Engineer: The target is the bacterial tunicamycin resistance protein: MIVMINGSFGVGKTTVAKLLRDALTGSAIYDPEWAGMVMMRLPQWVNLKGSGTGDFQDIDLWRKSAVAGVRLFRLFASGPVIVPMTFSRRAYFDEIVIGLRCLDPELRVFCLKASLPTVKKRLVARGTRSEGPGAEWIARRIVECAEAHRDTHFGEPVETEDRTAREVAQDITTRLQRD

The starting antibody Fv, its chains marked H: and L: and each numbered sequentially, is: VH: DVQLQESGPSLVKPSQTLSLTCSVTGDSVTSLSWSWIRKFPGNRLEYMGYVYYEGDIYYNPSLKSRISITRDTSKNQYYLDLNSVTTEDTATYYCANTSEGYWGQGTLVTVSA VL: DIVLTQSPATLSVTPGNSVSLSCRASQSVYHYLHWYQQKSHESPRLLIKYVNTLESGIPSRFRGRGRGTRFRLSINSVETEDFGMYFCQQSQGDLRTFGGGTKLEIK

Predicted structure:
């Protein structure tokens, strides 16, 4: 089983993913966003298709590698593969979801939600930088997510406002076990 | 609070273009996906199409040669144009956002000679 | 196109009894299946999102279940205000579609 956790930066995806891993026997976390950050720092002569926009999701290789990475983790995981990602663009979300559904037709997609002020507060508490190119990108992305994640397309909504990460993880676990 | 209001003619002649306006208050037409849905006599609902918040448009294939959905962000409105109507296009037309459950009152459009 | 087939077309019930309405999809819609109620001369009202998440203000006597291609809406102890049309709607595909509807009427 593949479990995709969509949601804004600062919504708590990583914490919830870790709690899900602890609750789901034999599960593993695959986080493709780290690979995206590496690809953004490659020398200009590597010239990846879609590079240079300031958004690793624009990189064609990153989107393809995300699906490939999940496929690899499924070979070695004895339980669910948990995949935290941040999507606000329908085309990119669809590309990944189509790829993941080819791997596992039982794919479940959840979208963690919180108000924009709460997301900003959580990012500050985490020590996220407030200036520079990375900070500007995150600031833009959290606004985009706040708008996009109102749409049913981006996954089953899971409210995180005024809830602990443990409560959120328990909600998701319950939904995964409900027939 | 979000409100949607359909406006346009209640009577259209066959072969003409049906043009409807949806006025949106309390939210932006660029913030969500906005739909046109119609209900036929006999209580069948048809999803006609929608404009996605990024600007992409999705049409029902049965209408694709006749339908156009557009937005005007300055007026916070979106529009339906349905060309070459027949009496089979007689229906109650709704503007809606189905993700949030926002619906207009609906407007009955009769197509007759 | 994803075709949603609802059954029965009409369901007659005495208030106080429970009912179950069926929706079958021509291909998997995963959990992207939603339920609407429409009473005479009213706009459709969203009851349930994502198979089983009740909308705010919807009574707990409404329950949804299913996944993939087979879904059900249950109403425990039907009340007189519950009579009307019920539609399933999928949002999995680019083309969103409605089912043909089930009319819930007094027996």
């Amino acid at each position: 089983m593949i479990v995709m956790i969509n949601g804004s930066f600062g919504v708590g995806k990583t914490t919830v993913a870790k709690l899900l891993r602890d609750a789901l026997t034999g599960s593993a976390i695959y986080d493709p966003e780290w690979a995206g950050m590496v690809m953004m720092r490659l020398p200009q002569w590597v010239n990846l298709k879609g590079s240079g926009t300031g958004d690793f999701q624009d990189i064609d290789l990153w989107r393809k590698s995300a699906v490939a990475g999940v496929r690899l983790f499924r070979l070695f995981a004895s339980g669910p593969v948990i995949v935290p990602m941040t999507f606000s663009r329908r085309a990119y979300f669809d590309e990944i979801v189509i790829g993941l559904r080819c791997l596992d037709p039982e794919l479940r997609v959840f979208c963690l939600k919180a108000s924009l002020p709460t997301v900003k507060k959580r990012l500050v508490a985490r020590g996220t930088r407030s200036e520079g190119p990375g900070a500007e990108w995150i600031a833009r992305r959290i606004v985009e997510c706040a708008e996009a994640h109102r749409d049913t397309h981006f996954g089953e909504p899971v409210e995180t406002e005024d809830r602990t990460a443990r409560e959120v993880a328990q909600d998701i676990t319950t939904r995964l076990q409900r027939d | 609070d979000v409100q949607l209001q359909e406006s346009g003619p209640s009577l259209v002649k066959p072969s003409q273009t049906l043009s409807l306006t949806c006025s949106v208050t309390g939210d932006s037409v660029t913030s969500l996906s906005w739909s046109w849905i119609r209900k036929f006599p006999g209580n069948r609902l048809e999803y006609m199409g929608y404009v996605y918040y990024e600007g992409d448009i999705y049409y029902n294939p049965s209408l694709k040669s006749r339908i156009s959905i557009t937005r005007d962000t300055s007026k916070n409105q979106y529009y339906l144009d349905l060309n070459s109507v027949t009496t089979e296009d007689t229906a109650t037309y709704y503007c809606a956002n189905t993700s949030e459950g926002y619906w207009g009152q609906g407007t009955l459009v009769t197509v007759s000679a | 196109d994803i075709v949603l087939t609802q059954s029965p077309a009409t369901l007659s019930v005495t208030p106080g009894n429970s009912v179950s309405l069926s929706c079958r999809a021509s291909q998997s819609v995963y959990h992207y299946l939603h339920w609407y109620q429409q009473k005479s001369h009213e706009s459709p009202r969203l009851l349930i999102k994502y198979v089983n998440t009740l909308e705010s203000g919807i009574p707990s006597r409404f329950r949804g279940r299913g996944r993939g291609t087979r879904f059900r809406l249950s109403i425990n102890s039907v009340e007189t205000e519950d009579f009307g049309m019920y539609f399933c709607q999928q949002s999995q595909g680019d083309l969103r579609t409605f089912g043909g509807g089930t009319k819930l009427e007094i027996k």

Analyst: All structures and binding effects here are inferred by computation, not measured.

Engineer: What's L:Y30P/L:R96K likely to do to binding?

Analyst: Likely diminish it. L:Y30 in CDR-L1 rests against target R101 and P105, while L:R96 in CDR-L3 forms a salt bridge with target D151. The variant has no reliable pose, and neither substitution can be blamed separately.

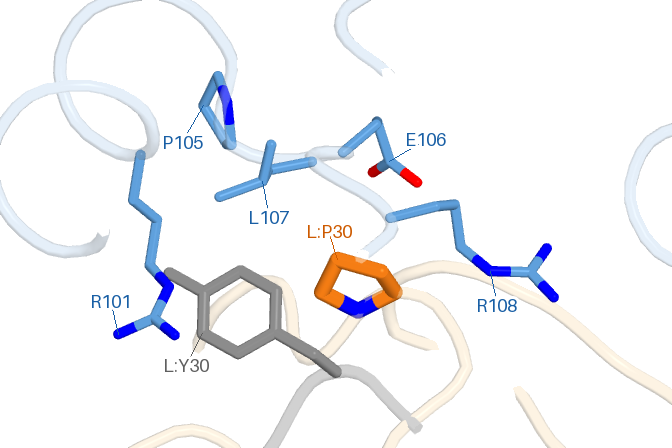
L:Y30P, with the old side chain gray, the new one orange, and target R101, P105, E106 and R108 blue. In every panel, a dashed line is a polar contact in that particular model; the discussion ignores those that don't recur across predictions.

Engineer: Does L:Y30V weaken the interaction with the target?

Analyst: Yes, it weakens the predicted interaction. The new contacts are uncertain, but a short, branched valine probably cannot cover R101 and P105 as tyrosine does.

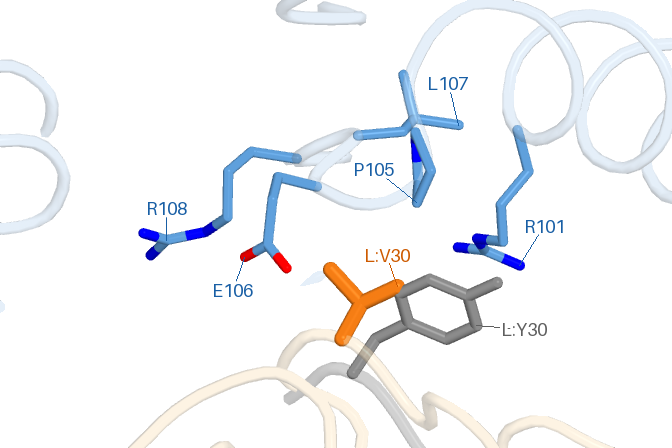
L:Y30V beside target R101, P105 and R108.

Engineer: Does L:Y30W impair binding?

Analyst: Yes, predicted binding is impaired. Tryptophan cannot be placed with confidence, but the result suggests that an aromatic ring is not enough, and that tyrosine's size or hydroxyl matters.

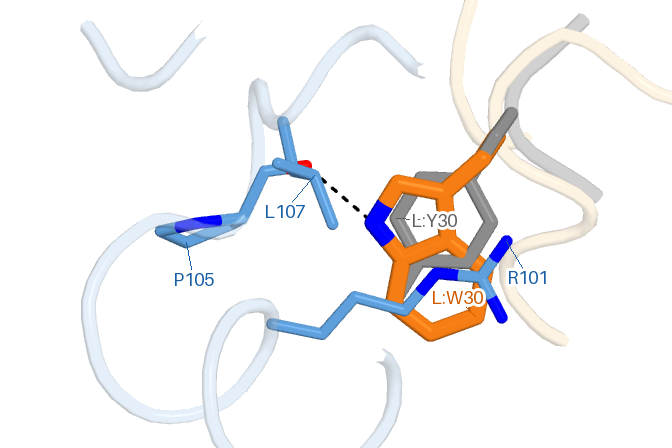
L:Y30W beside target R101, P105 and L107.

Engineer: What's H:Y52S/L:Y32Q likely to do?

Analyst: Likely diminish binding. H:Y52 in CDR-H2 lies against target R90 and D151, whereas L:Y32 in CDR-L1 only grazes the patch around H153. Losing the H:Y52 ring is a plausible cause, but the substitutions come together and the pose is unresolved.

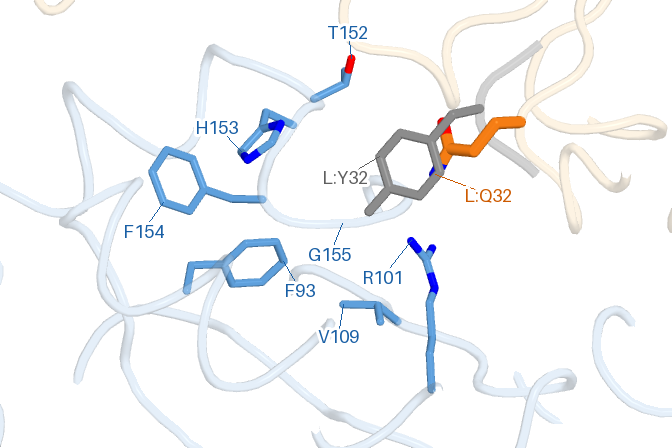
L:Y32Q among target F93, R101, T152 and H153.

Engineer: Does H:S33L weaken the interaction?

Analyst: Yes, it is expected to. H:S33 in CDR-H1 hydrogen-bonds to target D151. No dependable pose emerges, but leucine has no hydroxyl for that bond and may crowd the carboxylate.

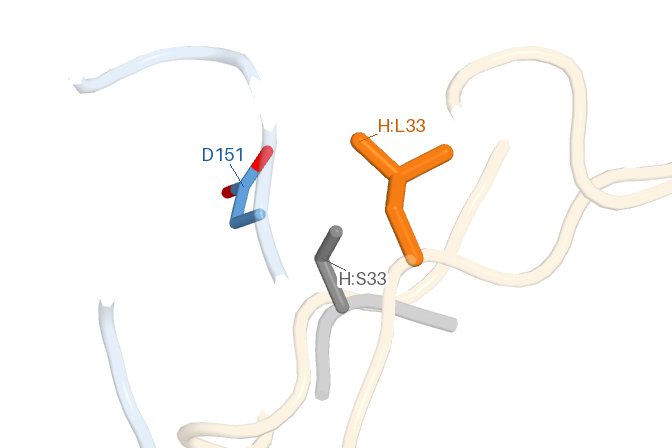
H:S33L beside target D151.

Engineer: Does L:Y32R impair binding?

Analyst: No, it greatly improves predicted binding, and this variant becomes the parent sequence. Where tyrosine made only glancing contact, arginine packs against target H153 and hydrogen-bonds to its backbone. H:S99 also gains a hydrogen bond to D151. Arginine's reach and hydrogen-bond donors apparently outweigh the cost of approaching the target's positive R101.

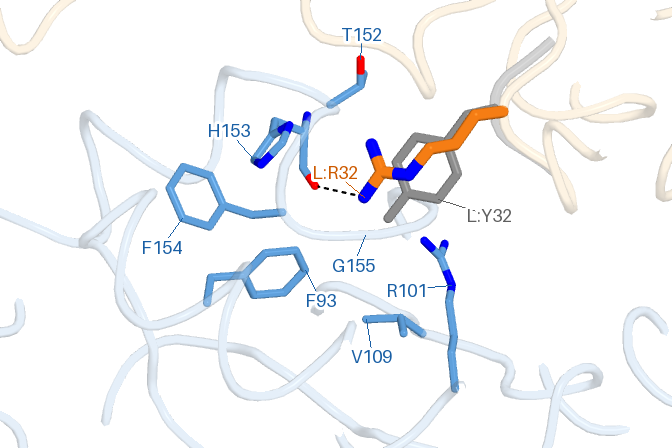
L:Y32R among target F93, R101, T152 and H153.

Engineer: What's L:R32F likely to do to binding?

Analyst: Likely diminish it sharply. Its placement is uncertain, but phenylalanine's side chain cannot donate a hydrogen bond to the H153 backbone. Both it and tyrosine trail arginine, which suggests this site prefers a long, flexible donor to a ring.

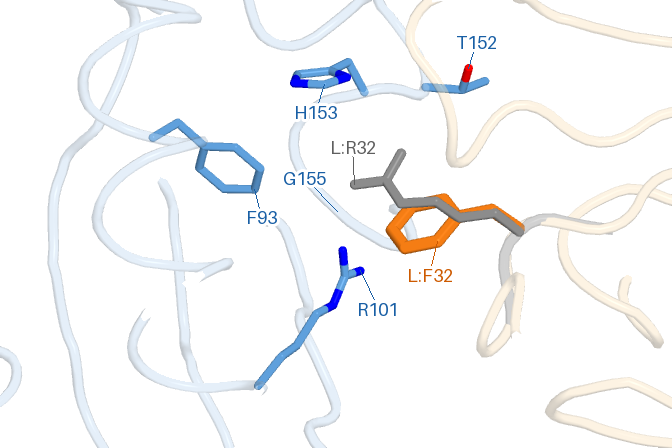
L:R32F among target F93, R101 and H153.

Engineer: Does H:L32G weaken the interaction?

Analyst: No, the modelled interaction tightens, and the substitution joins the parent sequence. This CDR-H1 leucine leaned on target R150; glycine instead makes a backbone-to-backbone hydrogen bond with E147. Nearby, H:S31 gains a hydrogen bond to R150, and H:Y52 gains packing, including against F154. Removing the side chain may let the loop settle closer to the target helix.

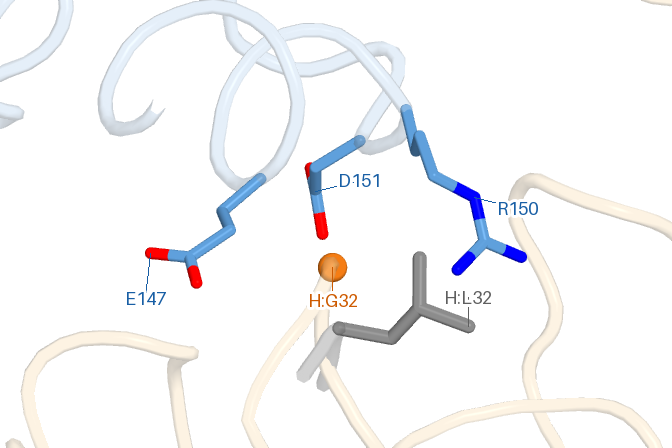
H:L32G beside target E147, R150 and D151.

Engineer: Does H:S99R impair binding?

Analyst: Yes, predicted binding is severely impaired. H:S99 in CDR-H3 nestles against target D151 and T152, hydrogen-bonding to both the side chain and backbone of T152. Arginine finds no convincing pose and is probably too large for that space.

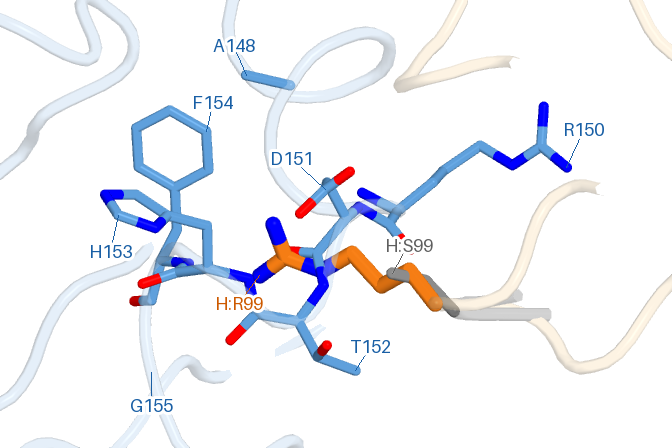
H:S99R laid onto the parent's pose, near target R150, D151, T152 and H153.

Engineer: What's H:G32A/L:H34R likely to do?

Analyst: Likely diminish binding greatly. Alanine's methyl might disturb the backbone contact between H:G32 and target E147, while arginine might crowd T152, which L:H34 in CDR-L1 only brushes. Without a trustworthy pose or separate variants, either could be responsible.

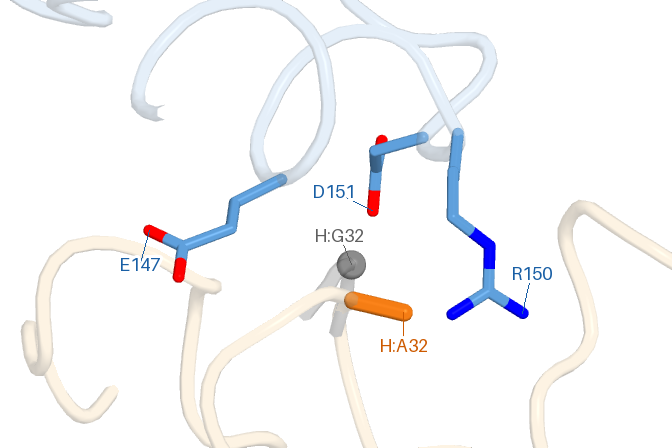
H:G32A laid onto the parent's pose, near target E147, R150 and D151.

Engineer: Does H:T30D/H:Y53H weaken the interaction?

Analyst: Yes, the computed interaction weakens. In CDR-H2, histidine keeps the tyrosine's hydrogen bond to the target S88 backbone and its packing against E147 and A148, but loses F154. Aspartate in CDR-H1, like the threonine before it, hardly meets E147. Lost packing or neighbouring negative charges could explain the drop, which comes despite an added bond from H:S99 to D151.

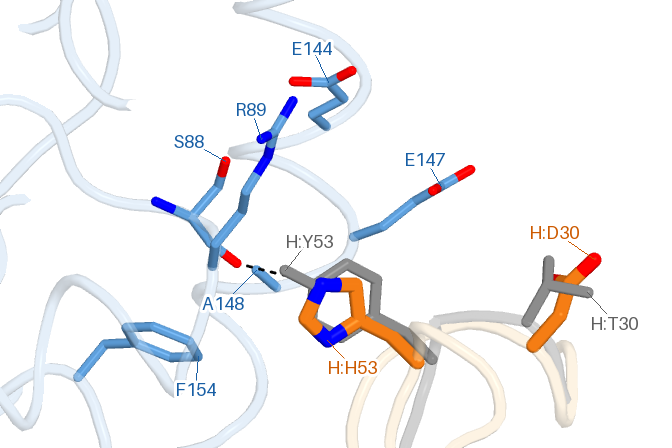
H:T30D/H:Y53H near target S88, E147, A148 and F154.

Engineer: Does L:Y30L impair binding?

Analyst: Yes, binding is predicted to suffer badly. Leucine still lies against target R101, but L:Q92 loses its hydrogen bond to that residue and H:Y53 loses contact with F154. Since smaller and larger replacements both fare worse, tyrosine may help position the surrounding interface.

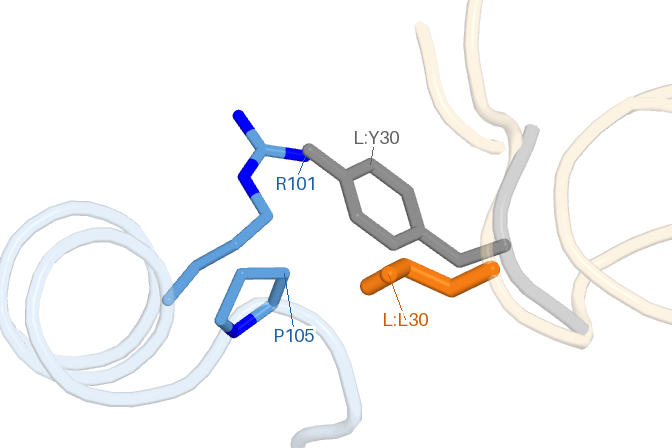
L:Y30L beside target R101 and P105.

Engineer: What's H:S99T likely to do to binding?

Analyst: Likely diminish it steeply. Threonine retains a hydroxyl, but whether the bonds to target T152 survive is unclear. Taken with the arginine result, this suggests there is no room for even an extra methyl.

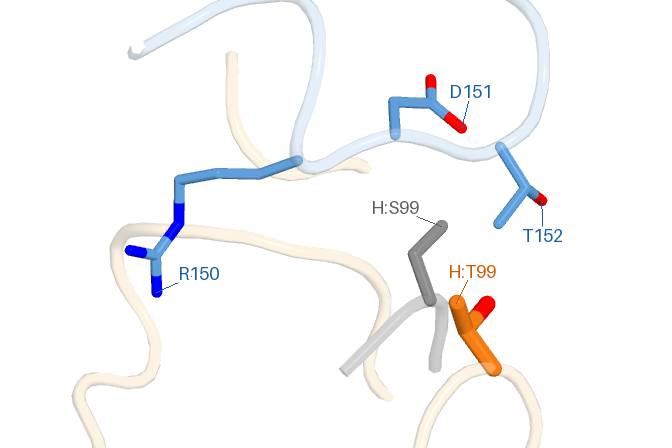
H:S99T beside target R150, D151 and T152.

Engineer: Does H:E54Q weaken the interaction?

Analyst: Yes, the predicted interaction is far weaker. H:E54 in CDR-H2 only skims target S88, R89 and R90, and the variant's pose is uncertain, so direct contacts do not explain this. Glutamine may forfeit a longer-range attraction to those arginines.

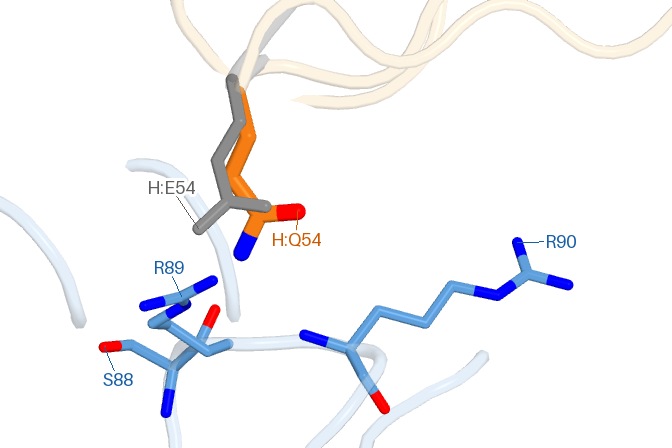
H:E54Q laid onto the parent's pose, near target S88, R89 and R90.

Engineer: Does H:S28Y/L:N52L impair binding?

Analyst: No; predicted binding is left about the same, and the parent sequence stays. In CDR-H1, serine and tyrosine alike scarcely reach target R150. In CDR-L2, leucine gives up asparagine's hydrogen bond to R178 but keeps the packing. That bond seems dispensable, unless the substitutions offset each other.

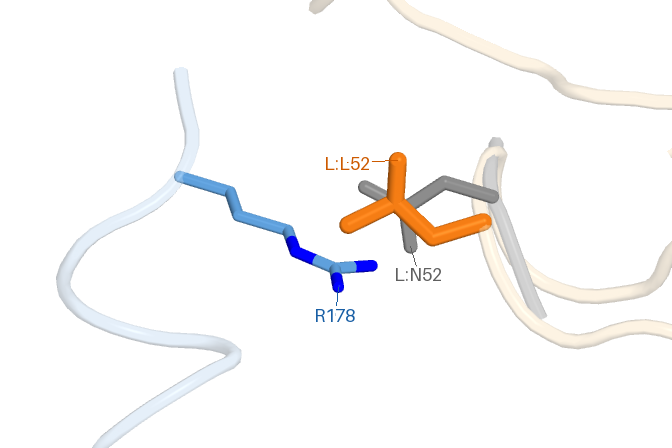
L:N52L beside target R178.

Engineer: What's L:Q92E/L:R96H likely to do?

Analyst: Likely enhance binding, and both CDR-L3 substitutions are kept. L:E92 turns a hydrogen bond with target R101 into a salt bridge. L:H96 makes no stable target contact, giving up arginine's salt bridge with D151 but removing a positive charge near R90. Elsewhere, H:E100 gains a salt bridge with K113, while H:Y52 and H:Y58 lose some packing. Better charge matching is a plausible reason, though neither substitution can take the credit alone.

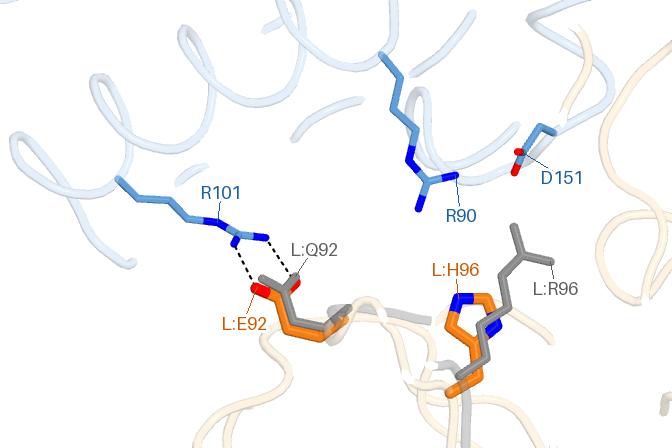
L:Q92E/L:R96H near target R90, R101 and D151.

Engineer: Which design comes out best overall?

Analyst: The one carrying H:L32G/L:Y32R/L:Q92E/L:R96H, which has a confidently modelled interface and is predicted to bind far better than the start: VH: DVQLQESGPSLVKPSQTLSLTCSVTGDSVTSGSWSWIRKFPGNRLEYMGYVYYEGDIYYNPSLKSRISITRDTSKNQYYLDLNSVTTEDTATYYCANTSEGYWGQGTLVTVSA VL: DIVLTQSPATLSVTPGNSVSLSCRASQSVYHRLHWYQQKSHESPRLLIKYVNTLESGIPSRFRGRGRGTRFRLSINSVETEDFGMYFCQQSEGDLHTFGGGTKLEIK

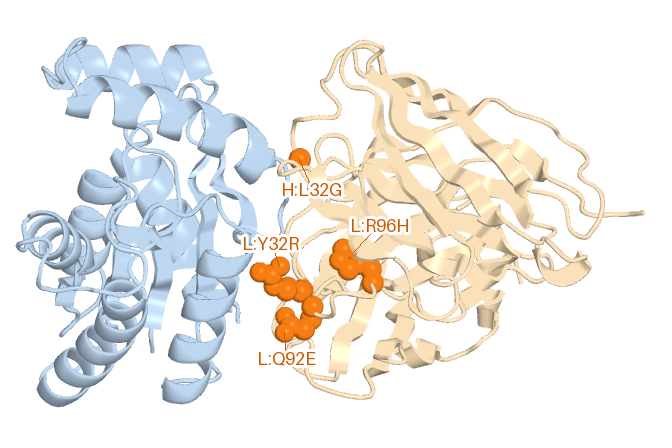
The final complex, with the target pale blue, the binder pale orange and the side chains that differ from the start as orange spheres.

Engineer: What does this target want from a binder?

Analyst: The predictions favor acidic side chains facing its basic ones: H:D27 and H:E100 at R150, H:E100 also at K113, L:E92 at R101 and L:D94 at R90, with H:E54 kept acidic too. Arginine suits sites that offer it a partner, as with L:R32 at the H153 backbone and framework L:R67 at E106.

Along the target stretch from E147 to T152, they favor small residues that hydrogen-bond at close range: H:G32 through its backbone, along with H:S33 and H:S99. Tyrosines supply the surrounding packing, with H:Y52 on R90, H:Y53 on S88, E147 and A148, L:Y30 on R101, and L:Y50 on T152 and G155 through P157.

They argue against adding bulk at H:S33 or H:S99, neutralizing H:E54, swapping L:R32 for a ring, or replacing L:Y30. Even conservative substitutions, such as serine to threonine or glutamate to glutamine, can carry a large predicted cost here.